User: The target is a DNA primase from Methanomicrobiales, possibly just one domain of it, and the binder is an antibody Fv.

Target sequence: MTEDPITRLHDLVRRYTTASVLPDIGSYRPITGQKPGQCIFRGCTEPIAWEDARGGNFLCEGHYLVMKQWFADARKGLMPGSAAALFSQDPESR

Starting design: VH: QVQLVQSGAEVKKPGASVKVSCKAFGYNFLTYLIHWVRQAPGQGLEWVGWISIELNKTNYAQKFQGRVTMTRDTSISTAYMELSRLRSDDTAVYYCARTRSGGYYMLIWGQGTMVTVSS VL: DIQMTQSPSSVSASVGDRVTIACRASESVGDELNWYQQRPGKAPQLLIYAASNLQSGVPSRFSGSGSGTDFTLTINSLQPEDFATYYCQQDYGKPDTFGGGTKLEIK

Computed backbone of the complex, before any changes:
Amino acid sequence: MTEDPITRLHDLVRRYTTASVLPDIGSYRPITGQKPGQCIFRGCTEPIAWEDARGGNFLCEGHYLVMKQWFADARKGLMPGSAAALFSQDPESR
Amino acid sequence: QVQLVQSGAEVKKPGASVKVSCKAFGYNFLTYLIHWVRQAPGQGLEWVGWISIELNKTNYAQKFQGRVTMTRDTSISTAYMELSRLRSDDTAVYYCARTRSGGYYMLIWGQGTMVTVSS
Amino acid sequence: DIQMTQSPSSVSASVGDRVTIACRASESVGDELNWYQQRPGKAPQLLIYAASNLQSGVPSRFSGSGSGTDFTLTINSLQPEDFATYYCQQDYGKPDTFGGGTKLEIK
């Protein structure tokens, strides 16, 4: 009946990214220098900015923040992917 | 303008309850968490808990479990914190605080409500 | 619960000084560490979120660094309005916790 946050997190990763396993978002580090690669979010063409510890799984800056938020929501026991946190048009964000 | 306006100061006797209100202005009340944080005179900040307004879901610090209840009334954009079985060491300023967009940290703070518990 | 230890508990400094305040978590919080400033009689204000990001409107003389368990707030070229109490806070775990605070006083 009620979906749990961890199951929801797996669903979001499976649906919206090319990742084959749940990413370890805490392992991501900023990319230094230039590298070939593409953000793992389906259809994303933004420049890659973050790489996981295992290598080869990239996120652009925007999608890194989105995925960080998904994991943070789940850790708090809240459903990841609530629309409220995904796109900030809030004047406070600048 | 985004702001949180809290109810006025309260004086209570030990054993009583207090209910502090926090009215939100200038933003979509449903889409952010409200934290409650207290500060005893001359002391540091102490986290009491948060409420997810949209989900009506709460998370309390262990110290307050069983004595605190956080609620909201979405029709008047108001969050509440009720603390029961008051004792003198509950004397503090109680703040509500709204999260920043895209996070769980506290950006918009209410002005604070002084709650004094004395015999 | 994740305990946050701030040091020093107070510091005395002059306008123009550089001040560094430390915050240590009892277990890793990644970069989920925030800094608040509280002036006397006022509500706290967010300075730094996610370890190193400066909140909009905060002067660039403030900076944050660290990850995992060890974090610092640095204030370059102290101004009169910077004399306040500073708190770190982690929002990684359940529950959230604050450090004990660091009072920055004029020398």

Where is the site?

Model: It spans a helical stretch from Y64 to K76, the following loop residues G77 and L78, the segment D24 to G26, and the C-terminal tail ending in S93 and R94. Target residues have no prefix, while H: and L: mark the binder's heavy and light chains, each numbered sequentially. All structures and outcomes here are computed, so experiments might show something different.

User: The first candidate is H:R100K/H:G102L/L:G30E, in CDR-H3 and CDR-L1. The starting design has no reliable pose to read contacts from. Is predicted binding tighter, looser or the same?

Model: Tighter. H:L102 rests against L65, Q69 and L86, L:E30 meets G26, and H:K100 grazes S93. Giving two glycines side chains probably adds contact surface, though no replacement can be credited alone. This becomes the template, the best design so far, on which new candidates are built.

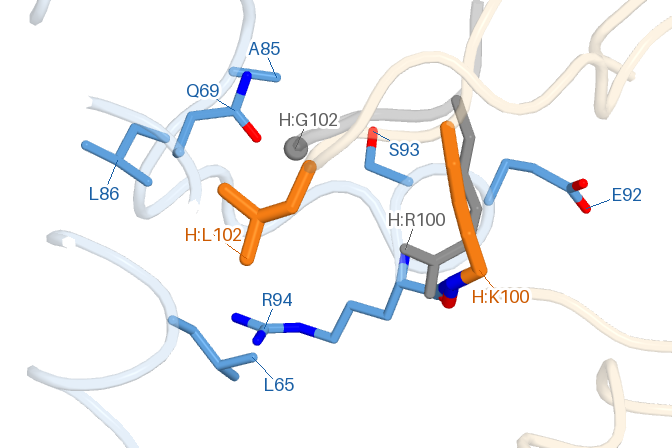
H:G102L and H:R100K near L65, Q69, L86 and S93, with old side chains gray, new ones orange and target residues blue. Throughout, dashed lines are the polar contacts of just the one model drawn; some don't hold up in repeat predictions, and the text doesn't count them.

User: H:L102G/H:G103R/L:G93S removes that leucine and replaces glycines whose backbones hydrogen-bond to Q69 and K76, respectively. Is it predicted to be favourable?

Model: No, strongly unfavourable. No reliable pose emerges, and the template stays. Lost leucine packing or lost glycine flexibility could be responsible.

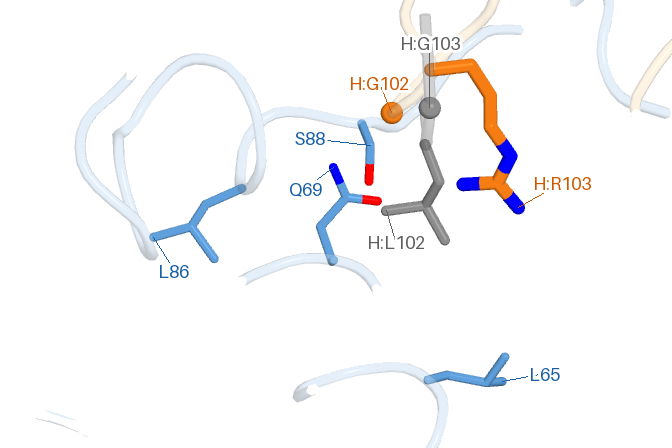
H:L102G and H:G103R beside L65, Q69, L86 and S88.

User: In H:G103R/L:Q55N/L:P95E, the glycine bonds to Q69, the CDR-L2 glutamine brushes R94, and the CDR-L3 proline has no lasting contact. True or false: this costs predicted binding.

Model: False; it gains predicted binding and becomes the template. None of the new residues holds a steady contact, but the pose shifts. H:R98 gains a salt bridge with E92, while H:V2 leaves E92, H:K57 leaves G77 and H:L102 leaves L86. The benefit may be indirect.

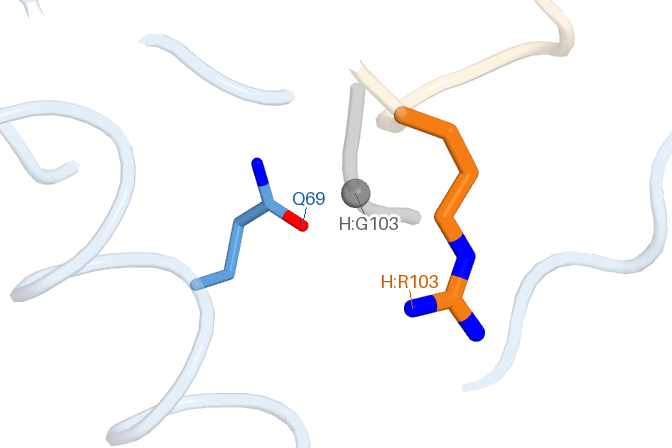
H:G103R shown with Q69.

User: H:L102 now bonds to Q69 through its backbone and touches A83. In CDR-L3, L:G93 bonds to K76, and L:K94 skims R75 and K76. What is the verdict on H:L102R/L:G93E/L:K94D?

Model: Far looser in the prediction, with no dependable pose, so it is dropped. Acids near R75 and K76 look attractive, but they may disturb the loop's backbone fit, or the arginine may suit the leucine's place poorly.

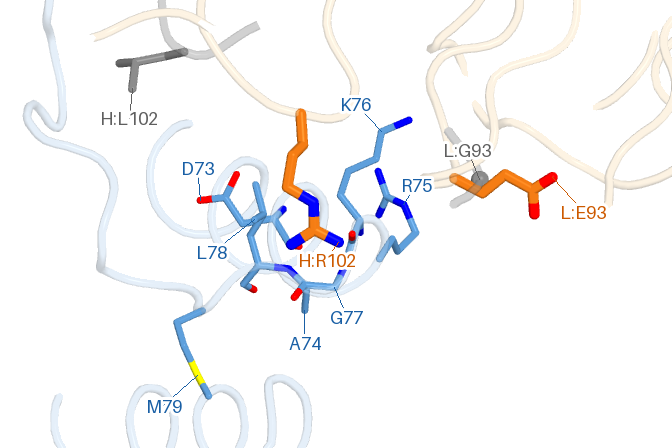
H:L102R and L:G93E laid onto the template's pose, with target residues D73 to M79.

User: H:R98F/L:Y92H/L:D96Y replaces the salt-bridge partners of E92 and K76, plus a tyrosine that lies against R75 and bonds to it through the backbone. Do the predictions favour it?

Model: No, they go heavily against it, and the template stands. There is no credible pose. Aromatic rings cannot reproduce either salt bridge, which is a plausible cause, although the histidine may contribute.

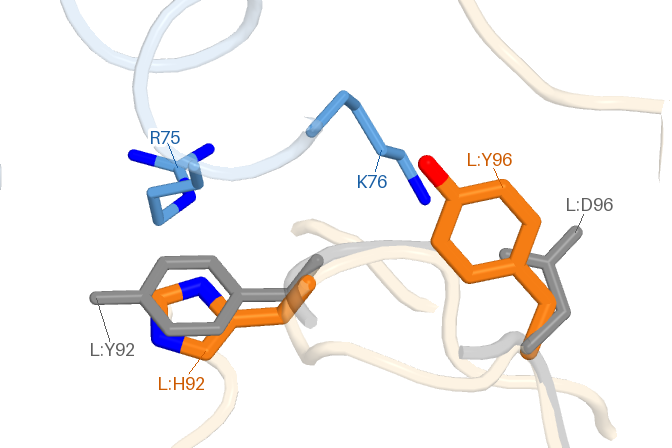
L:Y92H and L:D96Y overlaid on the template's pose beside R75 and K76.

User: H:S101, in CDR-H3, sits against D90. True or false: H:S101R weakens modelled binding.

Model: False; modelled binding improves, and this is the new template. The arginine keeps the packing and adds a salt bridge with D90, so charge pairing is the likely reason. Nearby, H:K100 gains packing on E92 and a hydrogen bond to its backbone, and H:L102 regains L86.

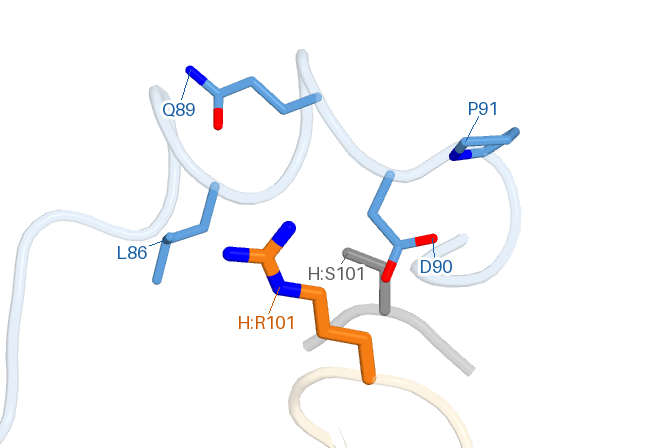
H:S101R among L86, Q89, D90 and P91.

User: H:L102 touches L86 and F87 and keeps its Q69 bond, while H:L107 has no steady target contact. Is H:L102F/H:L107V tighter, looser or the same?

Model: About the same, as computed, so the template is kept. H:F102 retains the backbone bond and lies against A85 and F87, while H:K100 and H:R103 lose hydrogen bonds to the backbones of E92 and S93. The ring seems to trade one hydrophobic contact for another.

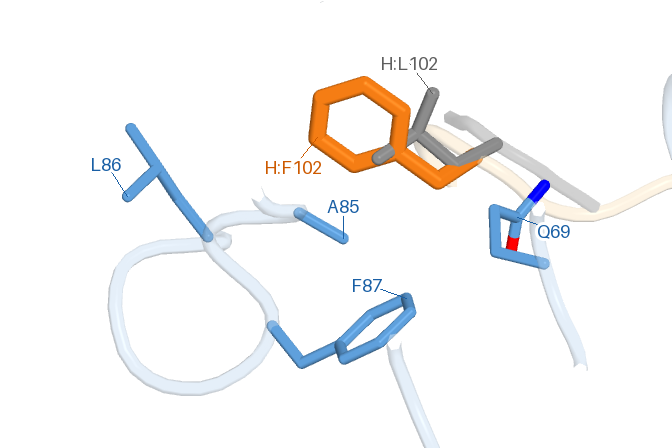
H:L102F with Q69, A85, L86 and F87.

User: H:W50 in CDR-H2 leans on K76 and L78, H:K100 holds E92, and L:D31 pairs with K68. Would H:W50S/H:K100Y/L:D31S be favourable?

Model: No, it is predicted to be very unfavourable and is set aside. No convincing pose remains. It removes a large ring, a salt bridge and a contact with the tail together, and any of these could matter.

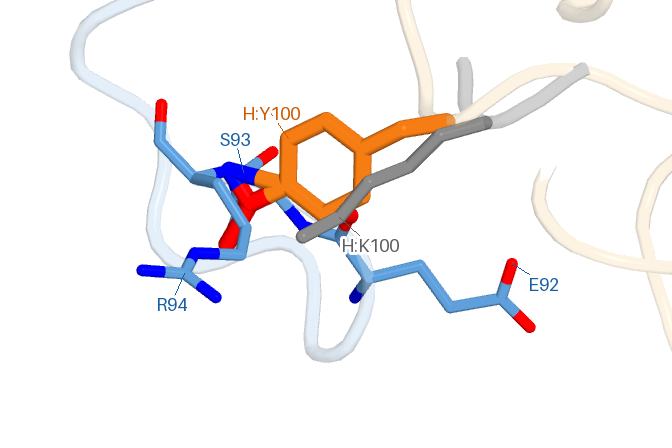
H:K100Y next to E92, S93 and R94.

User: True or false: H:W50P alone, replacing that tryptophan against K76 and L78, costs binding.

Model: True, much of the predicted binding is lost, along with any reliable pose, so the tryptophan stays. Its broad ring probably covers L78 and the aliphatic part of K76. Proline may also distort the strand, so the loss need not come from packing alone.

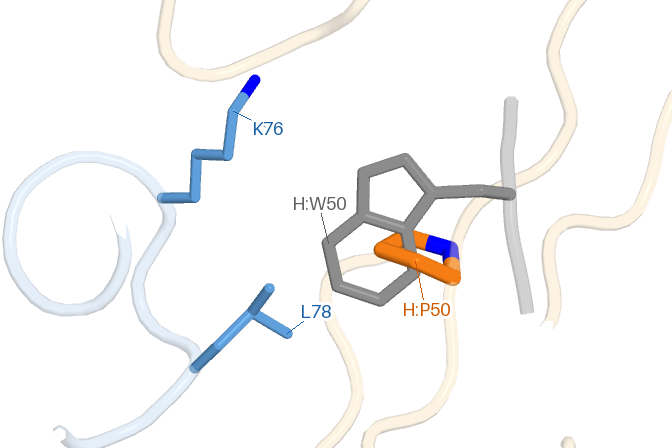
H:W50P beside K76 and L78.

User: H:K57 in CDR-H2 touches L78, H:R101 pairs with D90, and L:E30 meets G26. What is the verdict on H:K57I/H:R101S/L:E30G?

Model: Looser by prediction, and it is not kept. H:I57 still touches L78, H:S101 lies against F87 and S93, and L:G30 holds nothing. H:E54 gains L86, but H:K100, H:L102 and H:R103 each lose a contact with the tail. A weaker hold there or on G26 may explain it.

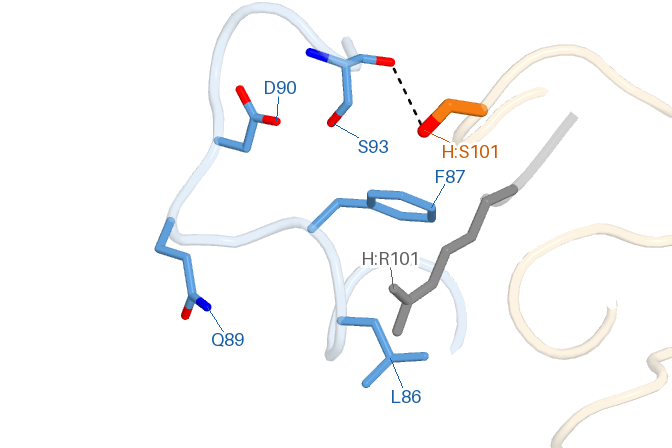
H:R101S with L86, F87, D90 and S93.

User: H:K57L/L:E30L puts leucines at those same contacts with L78 and G26. Is that expected to help?

Model: No, it is expected to harm binding, and the template stays. H:L57 only grazes L78, while L:L30 still meets G26. Both replacements remove a charge, which suggests that hydrophobic contact is not enough at one or both positions.

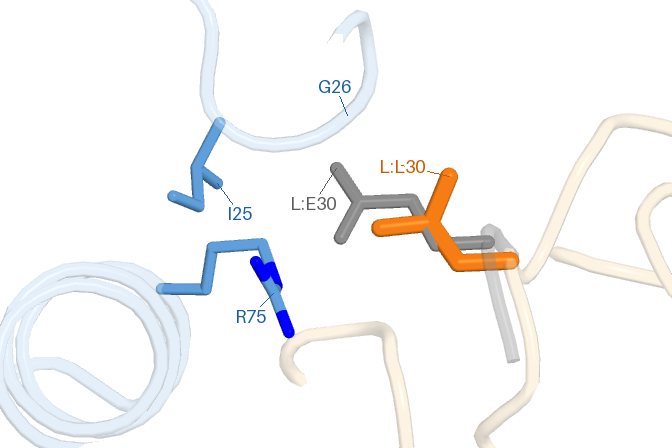
L:E30L near I25, G26 and R75.

User: L:G93 bonds to K76 through its backbone. True or false: L:G93S alone gives up some binding.

Model: False; predicted binding is retained at about the same level, and the template is unchanged. Serine keeps the bond, which needs no side chain. H:R101 gains a hydrogen bond to S88, and H:R103 leaves F87. This serine alone therefore seems unlikely to explain the loss with H:L102G/H:G103R/L:G93S.

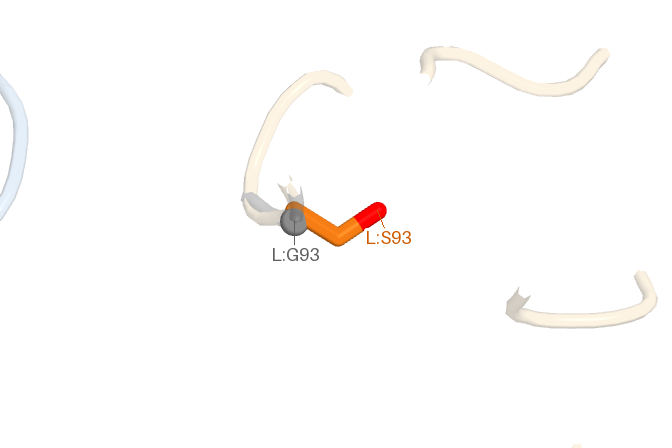
L:G93S, with no target residue near enough to draw.

User: In the template, H:K100 holds E92, H:R103 touches F87 and bonds to Q69 and the S93 backbone, and L:E30 meets G26. Is H:K100R/H:R103G/L:E30G tighter, looser or the same?

Model: About the same in the model, so it is not adopted. H:R100 and L:G30 have no steady contacts, and H:G103 takes over the backbone bond to Q69 from H:L102. Meanwhile H:Y104 gains A72 and L:E32 forms a salt bridge with K68, which may offset the losses.

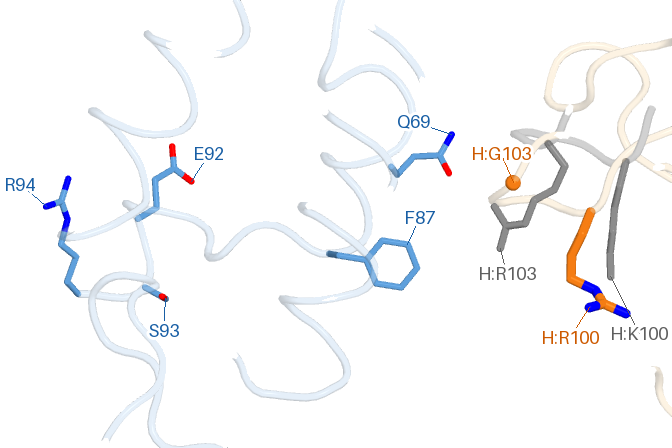
H:R103G and H:K100R with Q69, F87, E92 and S93.

User: H:Y32 in CDR-H1 brushes D90 and E92, H:K100 bonds to E92, and L:Y92 lies along R75. Is H:Y32H/H:K100V/L:Y92R a favourable change?

Model: No, it is computed to be far worse, with no trustworthy pose, and is discarded. An arginine facing R75 could replace ring packing with charge repulsion, but the heavy-chain replacements may share the blame.

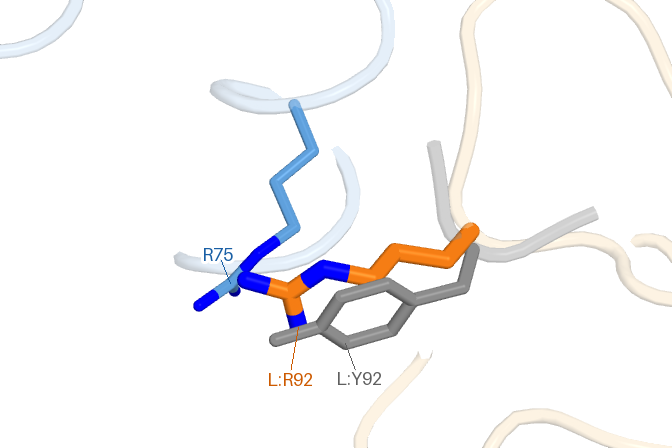
L:Y92R beside R75.

User: H:Y104 in CDR-H3 hydrogen-bonds to D73 and nestles against K76 and L78. True or false: H:Y104S costs binding.

Model: True, predicted binding falls sharply and no reliable pose remains, so the tyrosine is kept. Serine also has a hydroxyl, but it is probably too short to reach D73, and it has no ring to cover K76 and L78.

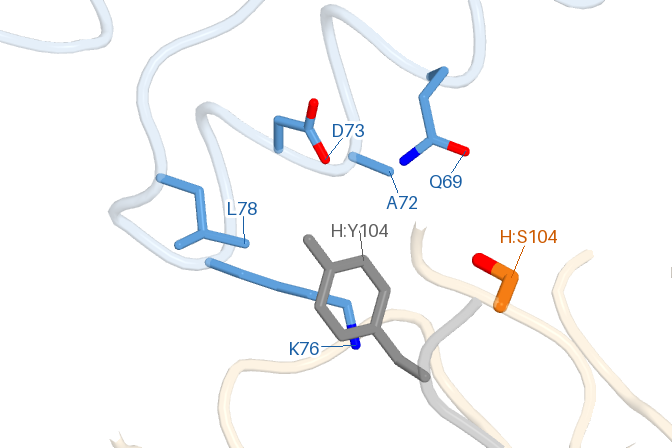
H:Y104S among A72, D73, K76 and L78.

User: H:S52 in CDR-H2 has no steady contact, while H:L102 bonds to Q69 and touches L86 and F87. What is the verdict on H:S52D/H:L102G?

Model: Tighter, as predicted, and it becomes the template. H:D52 only skims L78, and the H:G102 backbone bonds to D73. H:L33 gains L78, H:Y104 gains A72, and H:K57 trades L78 for a bond to the G77 backbone, while H:R101 loses D90 altogether. Glycine may let the loop settle against the helix. However, it also appears in the much poorer H:L102G/H:G103R/L:G93S, so any benefit may depend on context or come from the aspartate.

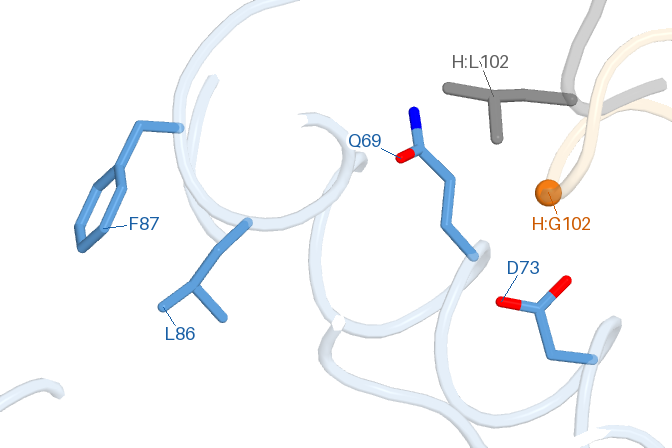
H:L102G with Q69, D73, L86 and F87.

User: Now H:K100 bonds to S93, H:R103 lies against R94, and L:G93 still bonds to K76. Is H:K100S/H:R103S/L:G93Q favourable?

Model: No, it is predicted to be strongly unfavourable, and the template stands. L:Q93 keeps the backbone bond, but neither serine holds the target. The pose shifts, with H:G102 moving from D73 to Q69, H:L33 leaving L78 and H:Y104 losing its packing on D73. The long side chains may have braced CDR-H3 against the tail.

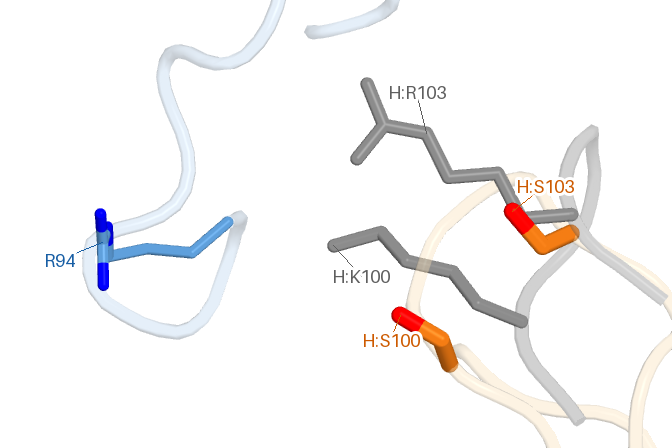
H:K100S and H:R103S near R94, with the template laid onto the candidate's pose.

User: Which design is best overall?

Model: The one carrying H:S52D/H:R100K/H:S101R/H:G103R/L:G30E/L:Q55N/L:P95E, with H:G102 back as it began. It is predicted to bind far better than the start, with moderate confidence in its interface.

Final design: VH: QVQLVQSGAEVKKPGASVKVSCKAFGYNFLTYLIHWVRQAPGQGLEWVGWIDIELNKTNYAQKFQGRVTMTRDTSISTAYMELSRLRSDDTAVYYCARTKRGRYYMLIWGQGTMVTVSS VL: DIQMTQSPSSVSASVGDRVTIACRASESVEDELNWYQQRPGKAPQLLIYAASNLNSGVPSRFSGSGSGTDFTLTINSLQPEDFATYYCQQDYGKEDTFGGGTKLEIK

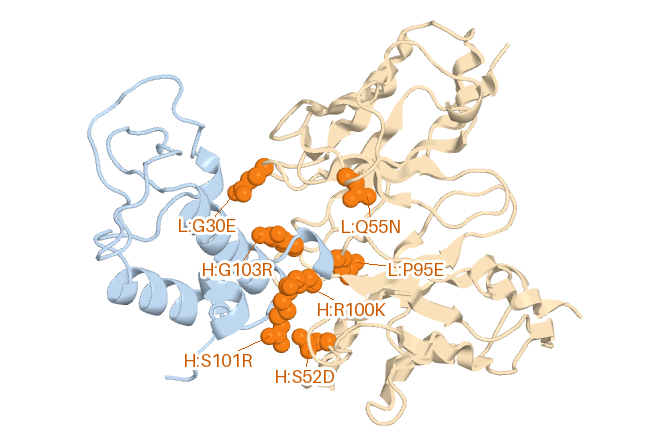
The whole final complex, with the target pale blue, the binder pale orange and side chains that differ from the start as orange spheres.

User: What does this target want from a binder?

Model: The predictions favour large aromatic side chains around K76 and L78. H:W50 and H:Y104 have the clearest support, since a single replacement of either is very costly, and the tyrosine also bonds to D73.

They also favour an acidic light chain facing the helix's basic residues. L:D31 and L:E32 pair with K68, L:E30 and L:E32 with R75, and L:D96 with K76, although none is tested alone and L:E30 sits near the like-charged D24. The backbone from L:D91 to L:G93 bonds to R75 and K76, with the L:Y92 ring against R75.

In CDR-H3, the favoured design has long basic residues toward the tail, H:K100 and H:R103, around a small H:G102 that bonds to D73. H:R101 helps when introduced, though its D90 bridge does not persist. The predictions argue against removing the two heavy-chain aromatics, stripping several salt bridges at once, or shortening H:K100 and H:R103 together, and candidates with hydrophobic replacements for H:K57 or L:E30 also fare worse.